Designing a minibinder for a YwqK family antitoxin

The surface our binder covers is built mostly of beta strands, with a few connecting loops, and mixes polar side chains with aromatic and aliphatic ones. It belongs to a YwqK family antitoxin from a Flavobacteriales bacterium.

Target sequence: MKVIILSIALFTAVSLSAQDATGTKYNADGSVHSTCVIEGDHVWVTEYYSDGSVKEKGSYYRTLPDGPWERYDASGDLVVRGYFRQGRRDGRWQFFKTTDGGQMELYYETGVMVSGERYNAGGEVVEKR

Starting binder, 63 residues: QKYKYIYFGGVEVKYDPDNPNAYELALEVLAILLSLDDDDDDDEGFLDRFDFDFFLQEFFDLQ

Folding the sequences together gives this model.
């Protein structure tokens, strides 16, 4: 019981070496498009808007999306949060600021959407599958 | 020289040649960064390639 909790915390807290390899992709004007660091056995990527604010960040395992992924709008607000496993959407995917001003939650199993709920701006469920 | 560099396709990767695994990790970093679209104004990041609102509308309307 405690070992499982410690293993999860240890995995998230352990950073093997961001110094082993790092990467930067540049836009044509010389500004930074994205950066990469190594954390554990994952490669963490951050992509930026032209003003330097975070646009998107997530992780890869052996070049496949794996682990948490987040997207922000240009104002800095979170608009998407989800997870990948071995390159496929997996688990809960949250979408904020949908076209009706609400939110949406989808649930994936190995890349297949198995259920979902949509909420209006007042937080009420308006669609469910 | 403590670090070596790979520079290709607008990507710069820095790695420690004294770490026996660092070159392979550097190639992974290079491959990932090369796969990203250089298009901030068009919102075509990985998550935007699927119009989630469009797919969600189809999912809820057609299923």
């Amino acid at each position: 019981m405690k070992v499982i909790i410690l293993s999860i915390a240890l995995f998230t807290a352990v950073s093997l070496s961001a110094q082993d390899a790092t990467g930067t992709k540049y836009n044509a004007d010389g500004s930074v498009h994205s950066t990469c660091v190594i954390e554990g056995d994952h490669v963490w990527v951050t992509e930026y808007y032209s003003d330097g604010s975070v646009k998107e960040k997530g992780s890869y395992y052996r070049t496949l999306p794996d682990g948490p992924w987040e997207r922000y709008d240009a104002s800095g607000d979170l608009v998407v949060r989800g997870y990948f496993r071995q390159g496929r959407r997996d688990g809960r995917w949250q979408f904020f600021k949908t076209t009706d001003g609400g939110q949406m939650e989808l649930y994936y199993e190995t890349g297949v959407m198995v259920s979902g709920e949509r909420y209006n701006a007042g937080g009420e469920v308006v669609e469910k599958r | 020289q403590k670090y070596k560099y790979i520079y290709f396709g607008g990507v710069e990767v820095k790695y420690d040649p004294d770490n026996p695994n660092a070159y392979e990790l550097a190639l992974e970093v290079l491959a990932i960064l090369l796969s990203l679209d250089d298009d901030d104004d068009d919102d075509e990041g990985f998550l935007d390639r699927f119009d989630f609102d469009f797919f969600l509308q189809e999912f809820f309307d057609l299923q």

Nothing here is measured in a lab: structures and outcomes alike are computed. Every edit is to the binder, and each trial builds on the current lead, initially the starting design.

Do K14->Q, E44->L and Q63->F strengthen or weaken the complex? Prediction: they do neither, and the current lead stays. Position 14, in the binder's second strand, hydrogen-bonds to target T22 through its backbone, which glutamine does equally well. Loop residues 44 and 63 only graze the target beforehand and make no lasting contact afterward.

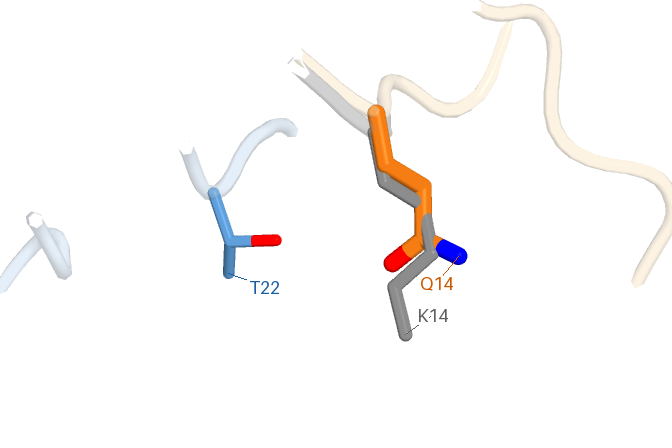
K14->Q beside target T22, with the old side chain gray, the new one orange and target residues blue. The close-ups each come from a single predicted structure, whose polar contacts are dashed; a bond that most other predictions lack is treated as absent in the text.

How does a binder with V13->G and F52->L compare with the current lead? Prediction: it probably underperforms. Loop residue F52 rests against target R89 and F95, while the smaller leucine keeps only F95. Position 13 hardly meets the target either way, though glycine may loosen its strand.

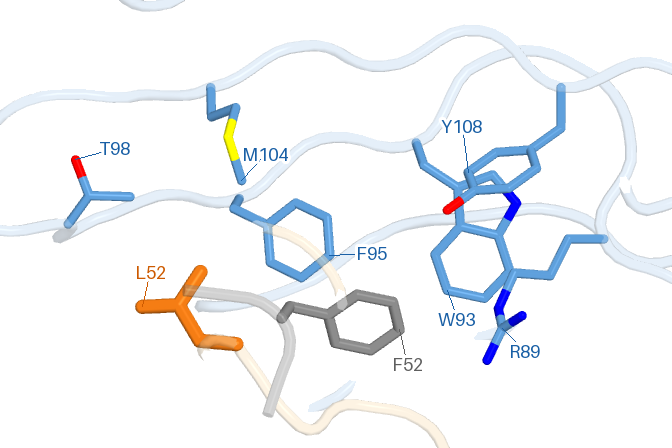
F52->L among target R89, W93, F95 and M104.

Which way, if any, would I32->S and F52->L move binding? Prediction: downward. I32, in the first helix, sits against target V43, Y60 and T63; small, polar serine merely brushes V43. Leucine again loses target R89, and the binder shifts, breaking backbone hydrogen bonds to target D20 and K25. Lost hydrophobic packing is a plausible cause.

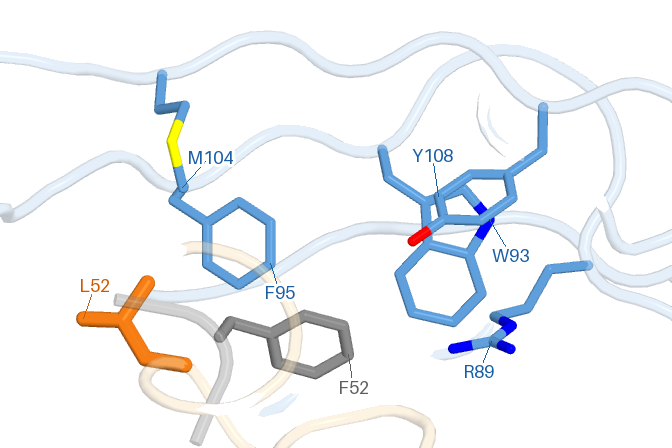
F52->L near target R89, F95 and Y108.

What do G10->N and N19->L do to binding strength? Prediction: it increases, and this becomes the current lead. Loop residue 10 keeps its backbone bond to target Y26, while asparagine adds a side-chain hydrogen bond to that backbone and packs against target K25. Loop residue 19 trades a hydrogen bond to target D20 for packing against it. The extra grip at 10 may help, but neither edit is tested alone.

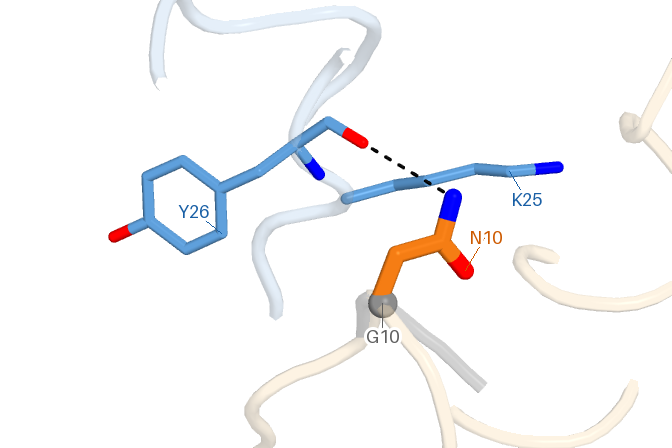
G10->N beside target K25 and Y26.

Do E12->T, F60->E and L62->F tighten or loosen the complex? Prediction: neither, so they are not kept. Strand position 12 retains its backbone bond to target T24, and F62 in the tail lies much where leucine did. E60 gains salt bridges to target R118 and R129 but sits near negatively charged target E127, so attraction and repulsion may offset each other.

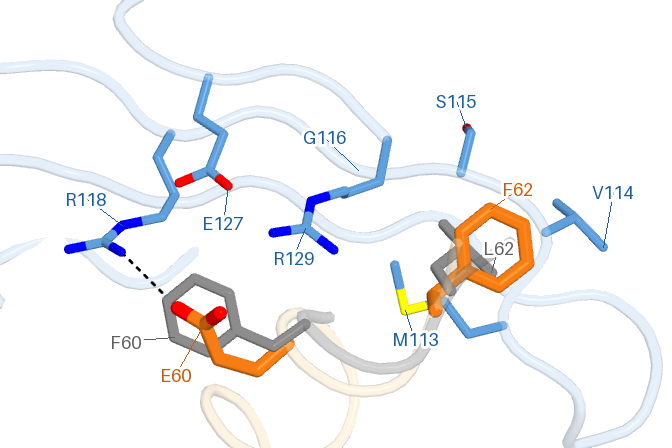
L62->F and F60->E near target M113, R118, E127 and R129.

How do E12->M, L25->P and F52->Y fare against the current lead? Prediction: the variant probably falls short. Methionine preserves the backbone bond to target T24. Proline, which tends to disrupt helices, nearly loses L25's contact with target I38, and tyrosine at 52 loses target F95. The binder also shifts, giving up contacts with target D20.

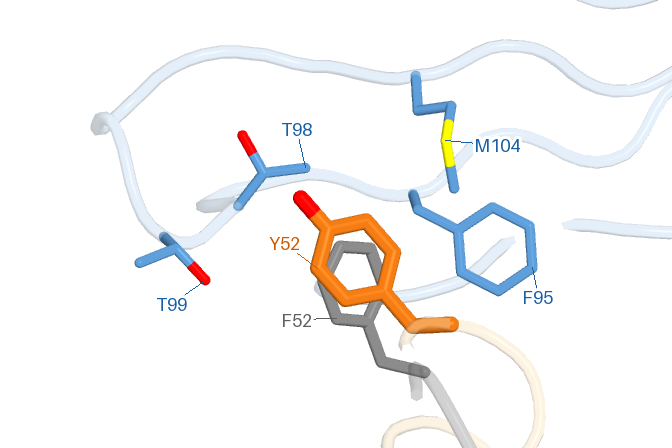
F52->Y near target F95, T98 and M104.

In what direction, if any, would F59->K, F60->E and L62->F move binding? Prediction: upward, giving a new current lead. Before, F59 lies against target M104, L106 and R118, and residues 60 and 62 hydrogen-bond to target R129. Afterward none holds the target steadily. The binder settles differently: its D38 forms a salt bridge with target K25, and its E44 and F46 make backbone bonds to target K55 and E56. A more polar tail may free the preceding loop to fit better. F59->K is suggestive, since the other edits appeared earlier without a gain, but it is not isolated.

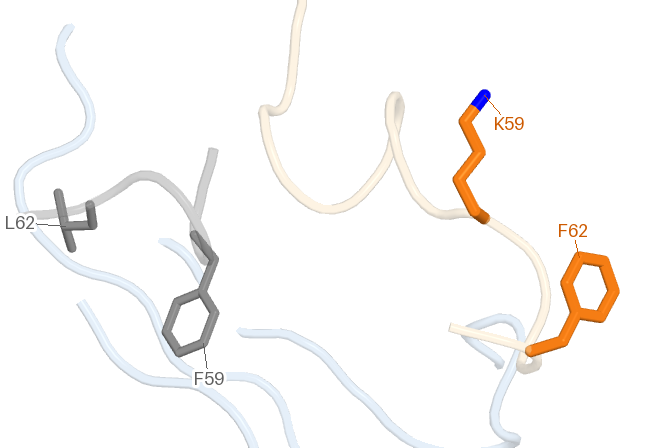
F59->K and L62->F, with the old binder laid onto the new pose and no target residue close enough to draw.

What is the impact of V11->N and A26->F on binding strength? Prediction: it decreases. Strand residue 11 swaps packing on target K25 for a hydrogen bond, and binder N10 and L33 stop packing on that lysine too. Helix residue 26 loses its faint contact with target A21; a bulky ring there may disturb the binder's own fold.

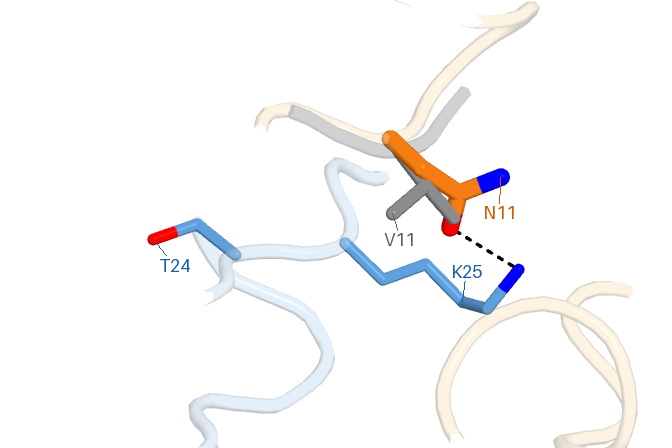
V11->N beside target T24 and K25.

Do V29->L, D38->M and D51->Y strengthen or weaken the complex? Prediction: they weaken it. Leucine in the first helix keeps target C36 and V43 and adds A21 and T22. In the loop, however, methionine forfeits the salt bridge to target K25, and tyrosine exchanges a backbone bond to target R89 for packing on M104. The added packing seems not to repay the polar losses.

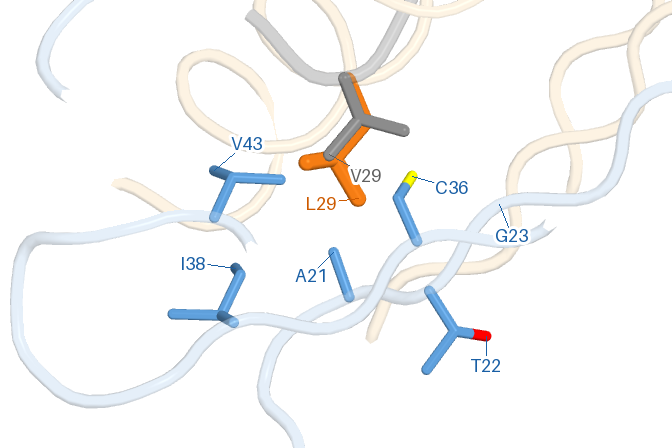
V29->L among target A21, T22, C36 and V43.

How does a design with N10->W, D16->W and F46->V measure up? Prediction: it probably falls far below the current lead. The backbone bonds at all these positions survive. But tryptophan at 10 lacks asparagine's side-chain bond to target Y26 and leaves K25, while valine at loop position 46 keeps target P65 and W69 without reaching F84. Either loss could matter.

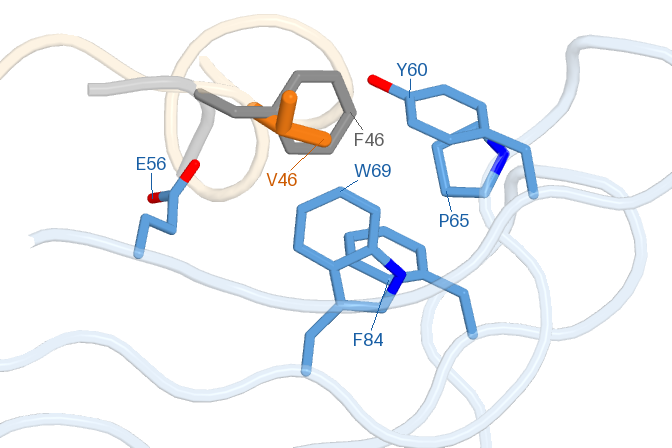
F46->V near target P65, W69 and F84.

Where would Y15->L and E44->W take binding? Prediction: sharply downward. Strand residue Y15 packs on target A21, which leucine scarcely reaches. Tryptophan at 44 abandons the backbone bond to target K55 for contacts with R71 and V80. The first helix also loses packing on target D20 and K25, suggesting a wider disturbance.

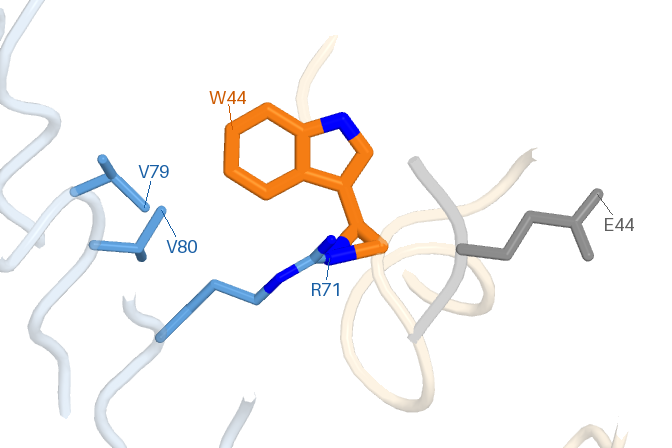
E44->W beside target R71 and V80.

What happens to binding strength with E12->N and A22->V? Prediction: it drops steeply. Residue 12 still bonds to target T24, and helix residue 22 still packs on target D20. Farther off, binder L25 loses target D20 and binder F52 loses target W93 and L106. The edited residues' own contacts do not explain so large a fall.

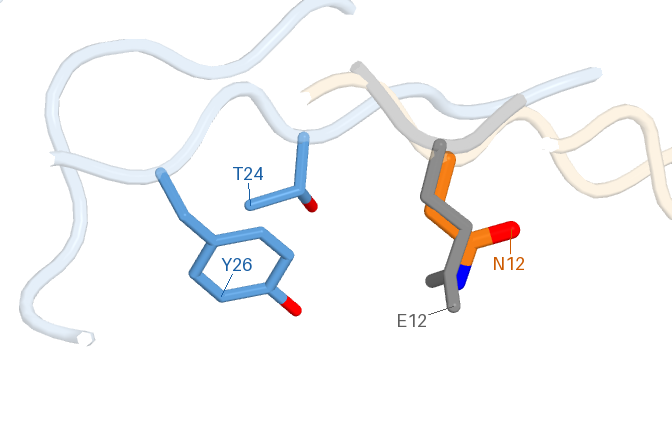
E12->N beside target T24 and Y26.

Do N10->F and E44->Y make the complex stronger or weaker? Prediction: weaker. Y44 retains the backbone bond to target K55. Like tryptophan, phenylalanine at 10 packs on target Y26 and A28 but gives up K25 and the side-chain hydrogen bond. Together these trials hint that a small polar group suits this spot better than a ring.

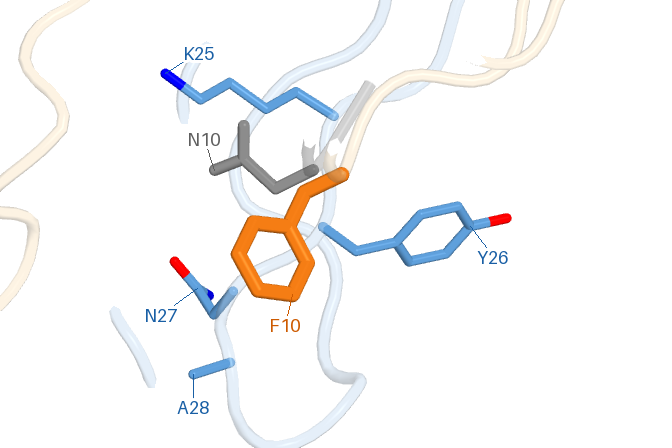
N10->F near target K25, Y26 and A28.

How do L47->Y, D48->S and F52->Q compare with the current lead? Prediction: they probably do worse. Loop residue L47 nestles against target V80, F84 and W93 and bonds to E56; tyrosine contacts only F95. Serine removes D48's salt bridge to target R71, along with an unfavorable approach to E56. Glutamine loses F52's whole patch, including target W93, F95, L106 and Y108, which presumably prefers a nonpolar partner.

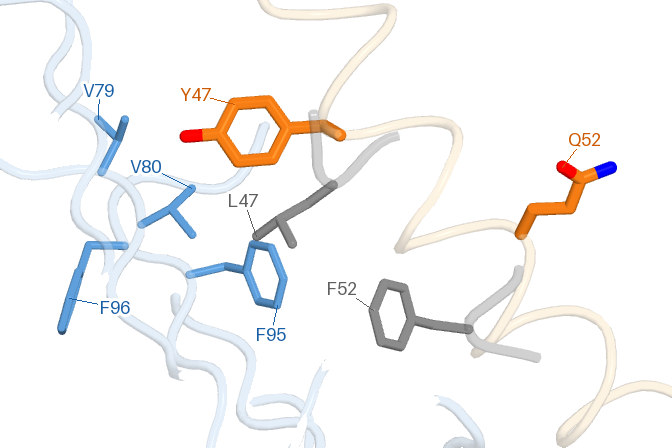
L47->Y and F52->Q near target V80 and F95, with the old binder laid onto the new pose.

Which way, if any, would L25->E, D41->Q and F54->Q shift binding? Prediction: downward. Glutamate at 25 still meets target I38 but brings negative charge near target D20, where neighboring contacts disappear. Loop residue 41 loses its backbone bond to target K55. In the second helix, F54 covers target M104, L106, G116 and R129, and glutamine holds none of them. Repulsion and lost packing may both contribute.

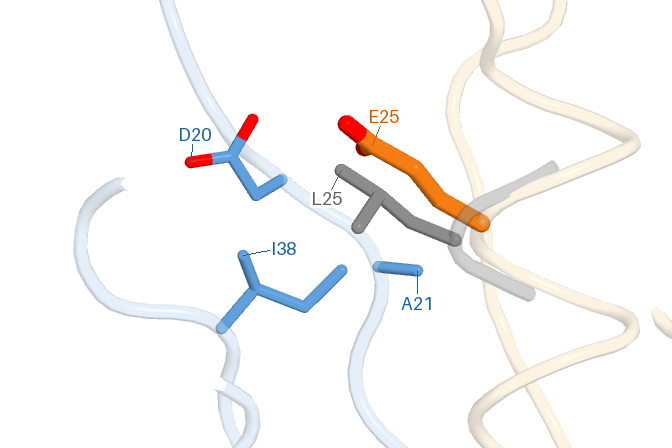
L25->E beside target D20, A21 and I38.

How do A26->E and E58->Q affect binding strength? Prediction: it decreases greatly. Neither new side chain holds the target, and of the originals only A26 even grazes it, at A21. Yet binder Y15, D16 and A22 lose their contacts with target A21 and D20. As with phenylalanine, a larger residue at 26 may unsettle the binder's helix and strand, though that remains an inference.

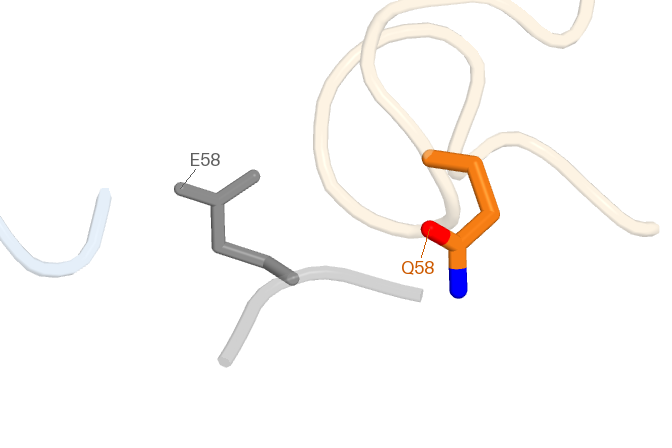
E58->Q, with the old binder laid onto the new pose and no target residue close enough to draw.

The best design overall carries G10->N, N19->L, F59->K, F60->E and L62->F. It is predicted to bind far better than the start, with a confidently modelled interface.

Final binder: QKYKYIYFGNVEVKYDPDLPNAYELALEVLAILLSLDDDDDDDEGFLDRFDFDFFLQEKEDFQ

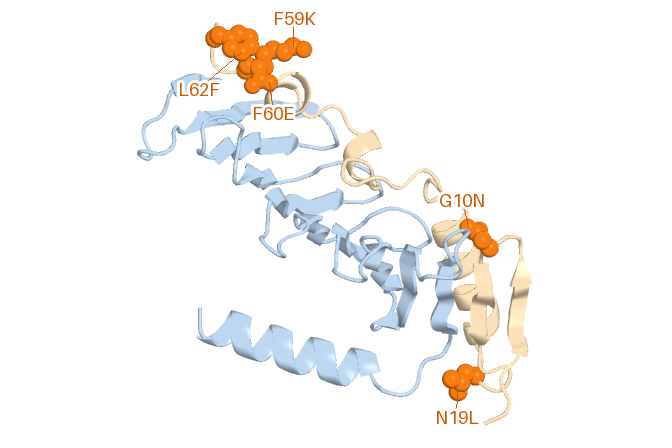
The whole final complex, with the target pale blue, the binder pale orange and side chains that differ from the start as orange spheres.

So what does this target want? Because edits come in groups, each preference is tentative. The predictions favor a binder strand whose backbone, at positions 10, 12, 14 and 16, pairs with target Y26, T24, T22 and D20, with asparagine at 10, valine at 11 and tyrosine at 15. They favor nonpolar L25, V29, I32 and L33 on the first helix, facing the target surface around C36, I38 and V43, and small alanines at 22 and 26.

Further along, they favor aspartates at binder 38 and 48, opposite target K25 and R71, and hydrophobic F46, L47, F52 and F54 across the target's patch of W69, F84, W93, F95, M104 and L106. The tail can be more polar and need not touch the target. The predictions discourage rings at binder position 10, proline or negative charge at 25, larger side chains at 26, and smaller or more polar replacements for the hydrophobic anchors.